# Edits to a nanobody against a beta-hydroxyacyl-ACP dehydratase

The target is a beta-hydroxyacyl-ACP dehydratase from Micromonosporaceae, and the binder is a 115-residue nanobody. Every structure and binding effect described here is computed, not measured.

Target sequence: MTFASPLATPVTLLHSDGASVAARVRLDHGDPAFTGHYPGFPVLPGVLAVEYAGAALRAARPEGAWELRGIGNARFRRPIRPGDVLTIDLDLTEAGDGLAVRAKLATEDGPAADLRLDYADGRA

Starting binder: QVQLQESGGGLVQAGGSLRLSCAVSGISVSDYLMYWYRQAPGKQRELVAIIYQDDIAEYADSAKGRFTISRDNTKNTVYLQMDNLKPEDTAVYYCNAEQVLPNYWGQGTQVTVSS

In silico complex, binder last:
């Protein structure tokens, strides 16, 4: 079985320091993430929102092989739609041998998702 | 431990109304995306409505203007108000609670709309 990245468009890193990351991506109307999800009201699947948070982390911290170990909480406040500019803001906290990440995703319409994620560095 | 129990289905004439309820125990409806799906005989299950945690609702085209999803956090219950029903709405309706991964399903309630 071969796995490909589920994300059609790479994120653009806007800012990164030791504890904060900001990134952005425009979700094309033709993005395959929306195929079949759902006819008549295409919306970004929640699992791909988590993948975008991971993409932002990896863009900001390329020295790690960050692997998602757990999802502590996921709140999906508003839909994320084709054509949206998705902004991704991460707060990073060292947690033992990994990172605790609070991810806030937003569109032009306002806050869309608030995710609490735990990553480990697979290279460690 | 987690249970989703749909009710409120039944037989109704075209043009009529029904209100479906999904009573939830074991989790809080305020912490989940809540969905209504339906499946007619011989067809694939289709999404009808979503309610997000900020109470923003989205509807399939077949439901827009006729159906309303809502929730009552104090009763831990999700509703689907269905107005101006049509024979094409005949299906088993399912409630679903999701965060990121699949998740919890009810057993379904039959809605039959006669012409």
């Amino acid at each position: 079985m071969t796995f490909a990245s589920p994300l059609a468009t790479p994120v653009t890193l806007l800012h990164s320091d030791g504890a904060s990351v900001a990134a952005r991506v425009r979700l094309d109307h033709g993005d395959p993430a929306f195929t079949g999800h759902y006819p008549g009201f295409p919306v970004l699947p929640g699992v791909l929102a988590v993948e975008y948070a991971g993409a932002a982390l990896r863009a900001a911290r390329p020295e790690g092989a960050w692997e998602l170990r757990g999802i502590g909480n996921a709140r999906f406040r508003r839909p994320i739609r084709p054509g949206d500019v998705l902004t991704i803001d991460l707060d990073l906290t060292e947690a033992g041998d990994g990172l605790a990440v609070r991810a806030k995703l937003a569109t032009e319409d306002g806050p869309a998702a608030d995710l609490r994620l735990d990553y480990a560095d697979g290279r460690a | 431990q987690v249970q989703l129990q749909e009710s409120g289905g039944g037989l109704v004439q075209a043009g009529g109304s029904l209100r479906l309820s999904c009573a939830v125990s074991g989790i809080s409806v305020s912490d989940y995306l809540m969905y209504w799906y339906r499946q007619a005989p011989g067809k694939q299950r289709e999404l009808v409505a979503i309610i997000y945690q900020d109470d923003i609702a989205e509807y399939a085209d077949s439901a827009k203007g006729r159906f309303t999803i809502s929730r009552d956090n104090t009763k831990n219950t999700v509703y689907l108000q269905m107005d101006n029903l049509k024979p094409e709405d005949t299906a088993v309706y399912y409630c679903n609670a999701e965060q990121v991964l699949p998740n919890y399903w009810g057993q379904g309630t039959q809605v039959t709309v006669s012409s």

Numbering is sequential along each chain and follows no antibody scheme. The target's site includes a strand and loop from A74 to R81, rich in arginine, which the binder's CDR2 runs alongside. The target's aromatic loop residues Y38 and F41 face CDR1, CDR2 and the framework, while a hydrophobic patch of V47, V50, I71 and F76 meets CDR3.

## Q53S

In CDR2, Q53 lies against the target's R75 and F76 and hydrogen-bonds to the F76 backbone. Bearing Q53S, the binder is predicted to bind more strongly, and this variant becomes the current lead. Serine keeps the backbone bonds and adds a hydrogen bond to R75. The binder's Q99 now bonds to the target's A74 backbone, while its D31 loses a salt bridge to R75. A shorter side chain may fit more easily beside the strand.

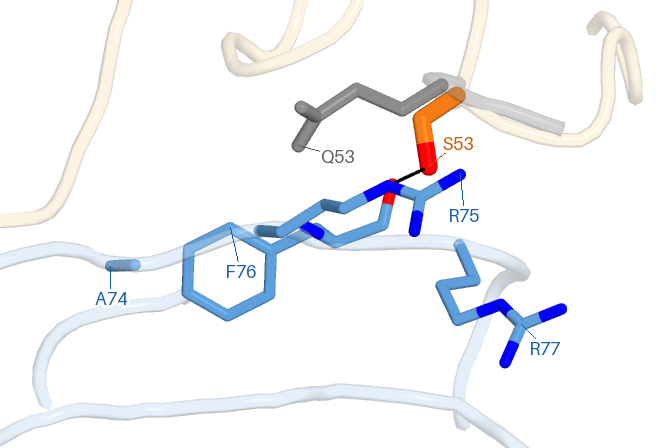
Q53S beside the target's A74 to R77, with the old side chain gray, the new one orange and target residues blue. In every panel, a dashed line is a polar contact in that particular model; the text counts only contacts that most of the models share.

## Y35K

Y35 in CDR1 rests against the target's Y38. After Y35K, the binder is predicted to bind more tightly, and the edit is carried forward. Lysine replaces the ring contact with a hydrogen bond to Y38, which may suit that residue's polar groups better.

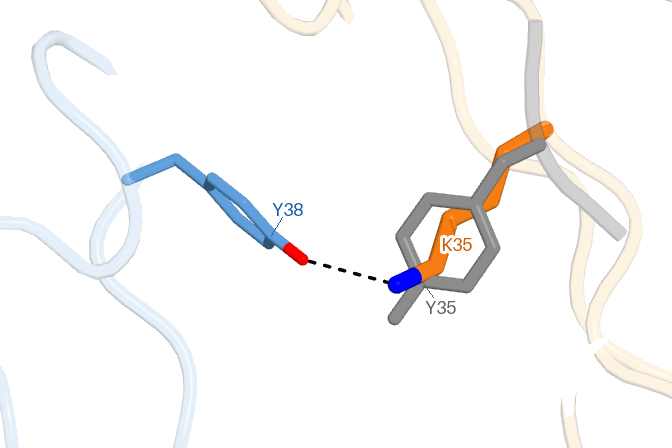
Y35K and the target's Y38.

## Y52F

Y52 in CDR2 covers the target's F76 to P79. The predicted outcome of Y52F is no real change in binding, so the current lead stands. Phenylalanine covers the same residues, suggesting that the hydroxyl contributes little.

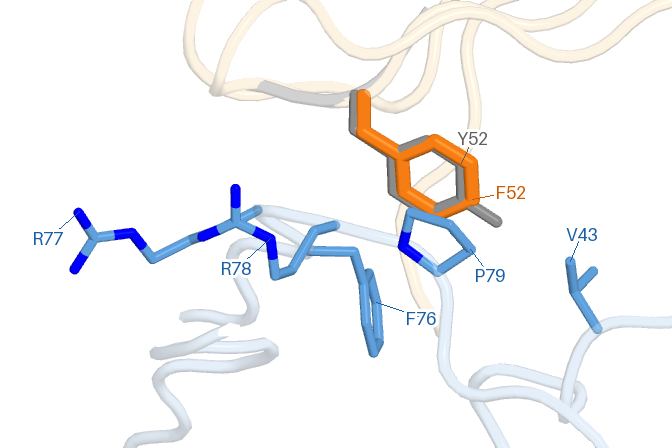
Y52F with the target's V43 and F76 to P79.

## Y52R

This variant replaces the same ring, lying over the target's F76 to P79, with arginine. Predicted binding after Y52R is far weaker, and the edit is dropped. No reliable bound arrangement emerges. Losing the ring and bringing a positive charge near the target's arginines could both contribute.

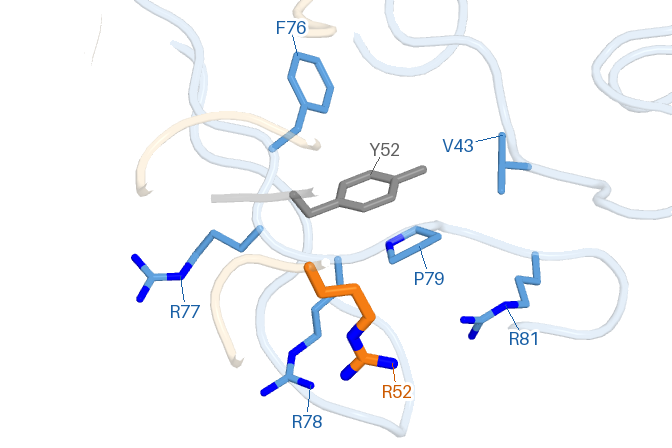
Y52R with the target's V43, F76 to P79 and R81.

## V100Y

V100 in CDR3 sits among the target's V47, V50, I71 and F76. Introducing V100Y decreases the computed affinity, so valine stays. Tyrosine reaches the target's L68 and hydrogen-bonds to its E51, but loses F76. The larger ring probably fits this patch less well than compact valine.

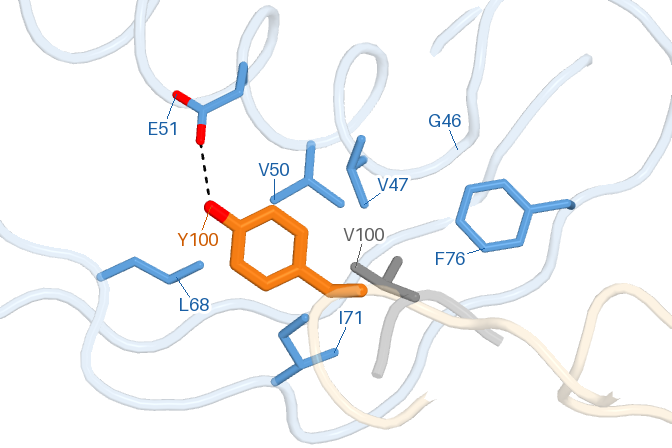
V100Y among the target's V47, V50, E51, L68, I71 and F76.

## Y52K

Here lysine replaces the CDR2 tyrosine that spans the target's F76 to P79. Bearing Y52K, the binder is expected to bind much less strongly, and the current lead is retained. The complex cannot be modelled with confidence. As with arginine, a flexible, positively charged chain appears to be a poor substitute for the ring.

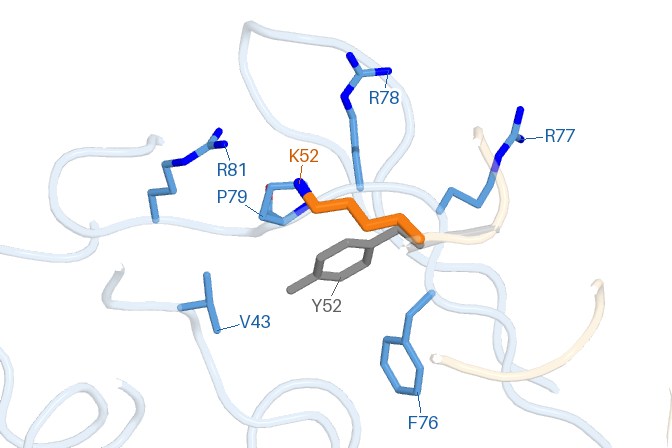
Y52K laid onto the earlier design's pose, with the target's F76 to P79 and R81.

## L33P, Y52H and S53N

L33 in CDR1 touches the target's F76, Y52 covers F76 to P79, and S53 meets R75 and the F76 backbone. After these edits, the binder is predicted to bind far more loosely, and none is kept. The placement of the binder is uncertain. Proline could distort CDR1, and histidine is more polar than the ring it replaces, but the effects cannot be separated.

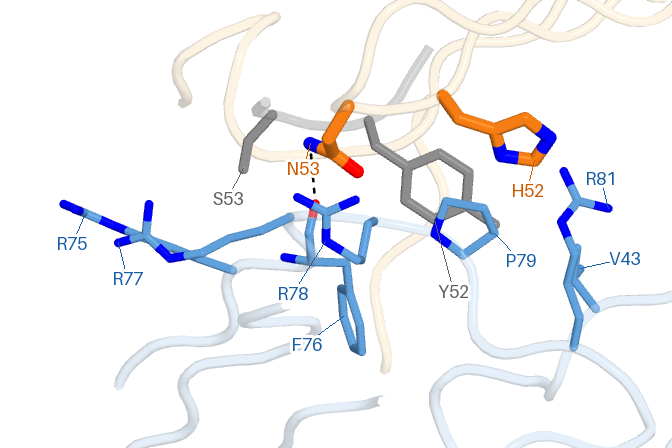
Y52H and S53N beside the target's R75 to P79 and R81.

## S53G

S53 contacts the target's R75 and bonds to the F76 backbone. The computed outcome of S53G is essentially unchanged binding, and serine stays. Glycine keeps only the backbone-to-backbone bond with F76, so serine's side-chain contacts appear dispensable.

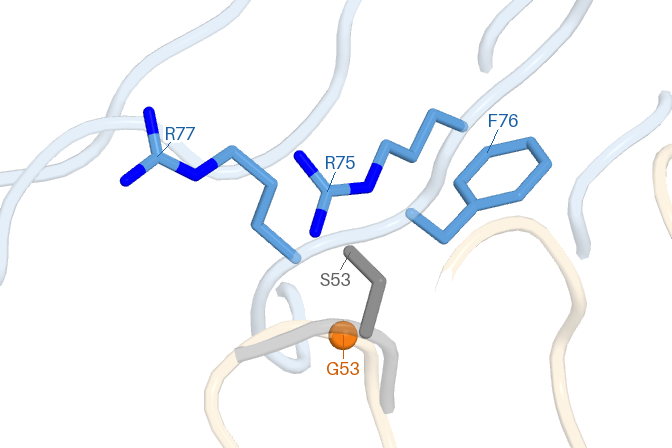
S53G with the target's R75, F76 and R77.

## Y52F, L101M and P102V

Y52 lies over the target's F76 to P79. In CDR3, L101 touches the target's I71, and P102 has no lasting contact. Predicted binding after these edits is stronger, and all three pass into the current lead. F52 keeps the ring contacts, M101 only grazes the target's V47, and V102 makes no stable contact. Since Y52F alone is neutral, the CDR3 edits or the combination may be responsible, but the contacts do not explain the gain.

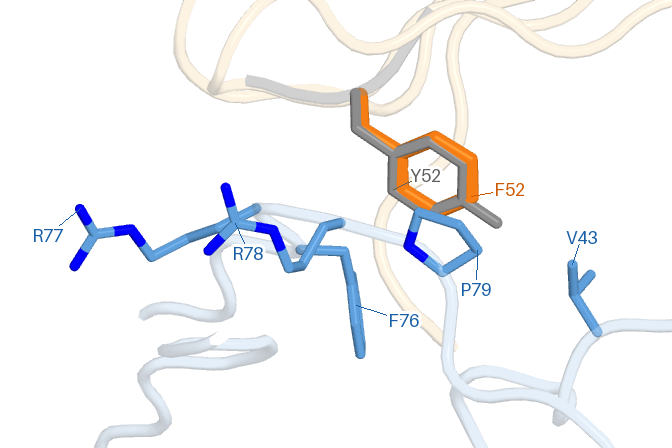
Y52F with the target's V43 and F76 to P79.

## D54Y, I56L and Y59L

In CDR2, D54 forms a salt bridge and a backbone bond with the target's R77, I56 rests on R78 and P79, and Y59 brushes F41. Introducing these edits sharply decreases the predicted affinity, and they are discarded. Y54 keeps the backbone bond and reaches R78 but has no salt bridge. L56 loses P79, and L59 remains peripheral. Either lost interaction could matter.

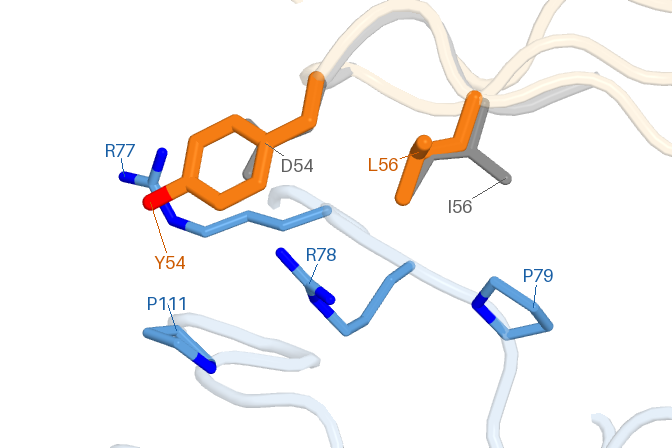
D54Y and I56L with the target's R77, R78, P79 and P111.

## I56V

I56 lies against the target's R78 and P79. Bearing I56V, the binder is predicted to bind with about the same strength, leaving the current lead in place. Valine reaches both residues, so a slightly smaller branched side chain seems sufficient.

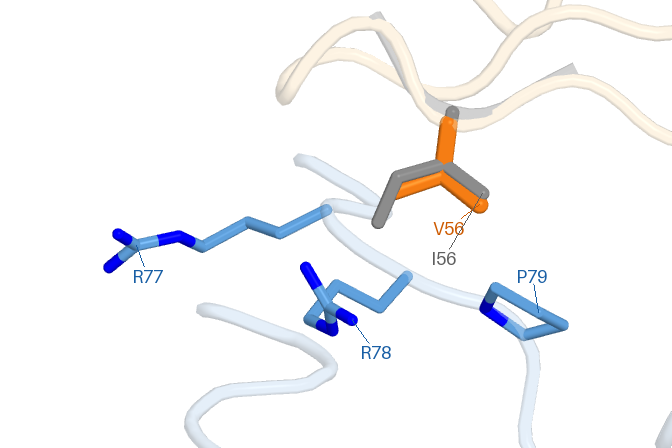
I56V with the target's R77, R78 and P79.

## S53D

S53 sits against the target's R75 and bonds to the F76 backbone. After S53D, the binder is expected to bind more loosely, and the edit is set aside. Aspartate gains a salt bridge to R75 and touches R77, but loses the side-chain bond to F76. Glycine lacks that bond too, without penalty, so the cost more plausibly comes from accommodating a charge beside the strand and the binder's own D54.

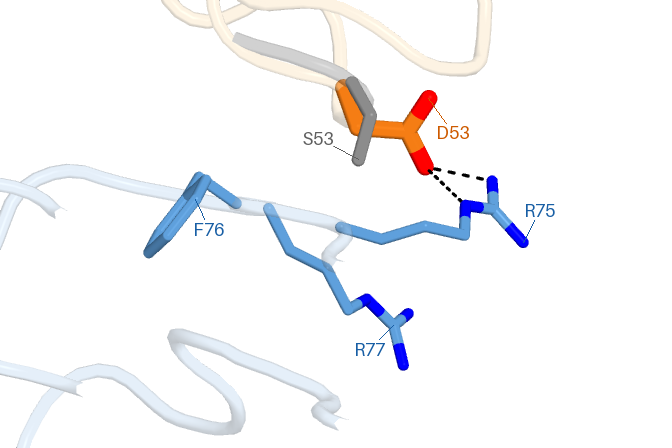
S53D with the target's R75, F76 and R77.

## D31A, S53E and Y59G

D31 in CDR1 grazes the target's A74 and R75, S53 meets R75 and F76, and Y59 skims F41. The expected outcome of these edits is a loss of binding, so the current lead stands. A31 leans on R75, E53 forms a salt bridge with it, and G59 stays marginal. The result resembles S53D, although glutamate's own effect is not isolated.

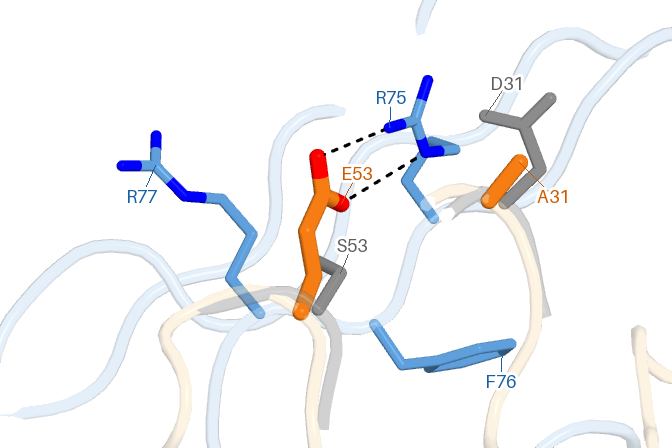
S53E and D31A beside the target's R75, F76 and R77.

## S30P, D54N and V100A

S30 in CDR1 lightly touches the target's R75, D54 pairs with R77, and V100 occupies the hydrophobic patch. Modelled binding after these edits is much weaker, and none is retained. P30 stays at the edge, N54 hydrogen-bonds to the R77 backbone without a salt bridge, and A100 hardly reaches the patch. The lost charge pair and the underfilled patch are both plausible causes.

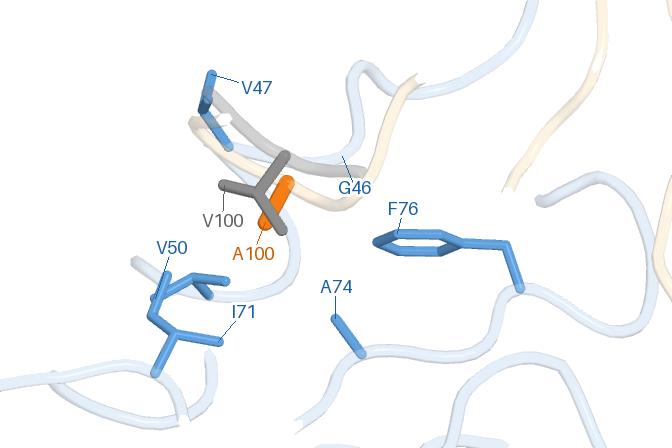
V100A among the target's G46, V47, V50, I71, A74 and F76.

## I50L, S53D and E98G

I50 in CDR2 contacts the target's F41, S53 meets R75 and F76, and E98 in CDR3 brushes Y38. Introducing these edits greatly decreases the computed affinity, and the current lead is unchanged. L50 adds contact with Y38, D53 again pairs with R75, and G98 has no persistent contact. The loss exceeds that of S53D alone, suggesting a further cost from one or both of the other edits.

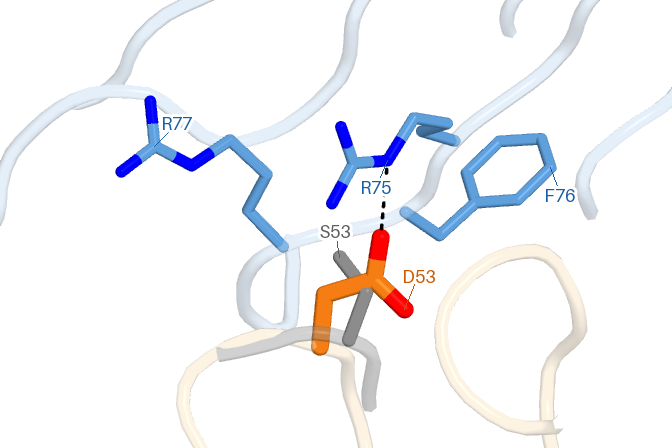
S53D with the target's R75, F76 and R77.

## E58L

E58 in CDR2 rests against the target's F41 and forms a salt bridge with R81. Bearing E58L, the binder is expected to bind about as strongly as before, and glutamate stays. Leucine touches F41 and P79, and the binder's Q99 gains a hydrogen bond to the target's N73. These contacts may offset the lost salt bridge.

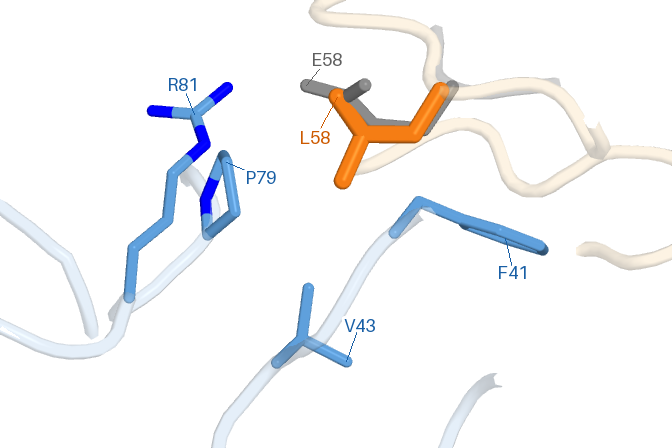
E58L with the target's F41, V43, P79 and R81.

## I56G

I56 covers the target's R78 and P79. After I56G, the binder is predicted to bind far more loosely, and the edit is dropped. Glycine makes no lasting contact, and the binder's L33 loses the target's F76. Given that valine is tolerated, this position appears to need some hydrophobic bulk, and glycine may also loosen CDR2.

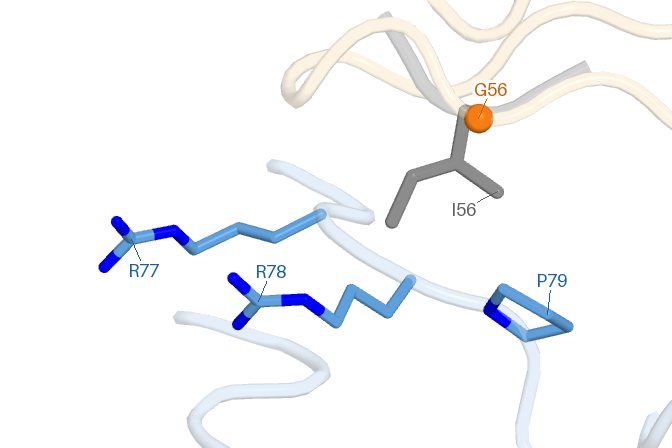
I56G with the target's R77, R78 and P79.

## The resulting design

The best design carries Y35K, Y52F, Q53S, L101M and P102V. It is predicted to bind far more strongly than the starting nanobody, with a confidently modelled interface.

Final binder: QVQLQESGGGLVQAGGSLRLSCAVSGISVSDYLMKWYRQAPGKQRELVAIIFSDDIAEYADSAKGRFTISRDNTKNTVYLQMDNLKPEDTAVYYCNAEQVMVNYWGQGTQVTVSS

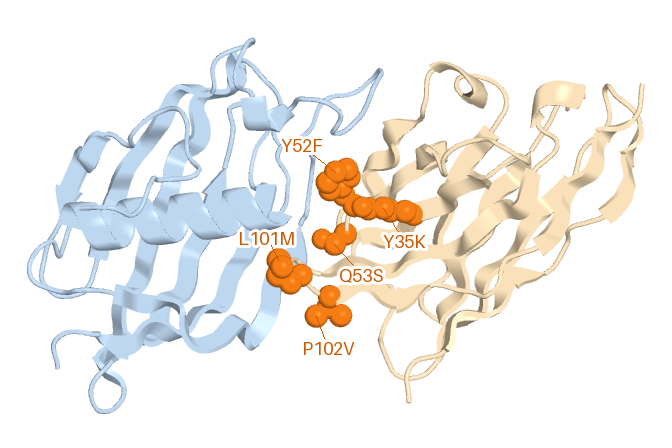
The final complex, with the target pale blue, the binder pale orange and side chains that differ from the start as orange spheres.

## What the target wants from a binder

The predictions favor a CDR2 that bonds backbone to backbone with the target's F76 and R77. Binder position 52 suits phenylalanine or tyrosine, position 53 a small neutral residue, and position 56 isoleucine or valine over the target's R78 and P79. Aspartate at 54, paired with the target's R77, is worth keeping, although it is only ever replaced alongside other edits.

Elsewhere, the models prefer lysine to tyrosine at binder position 35, facing the target's Y38, and valine at 100 in the hydrophobic patch. Position 58 accepts glutamate or leucine. M101 and V102 are supported only together with F52.

The predictions disfavor a positive charge at 52, glycine at 56, tyrosine at 100 and aspartate at 53. That aspartate weakens predicted binding despite forming a salt bridge, so an arginine-rich site does not reward every added acid.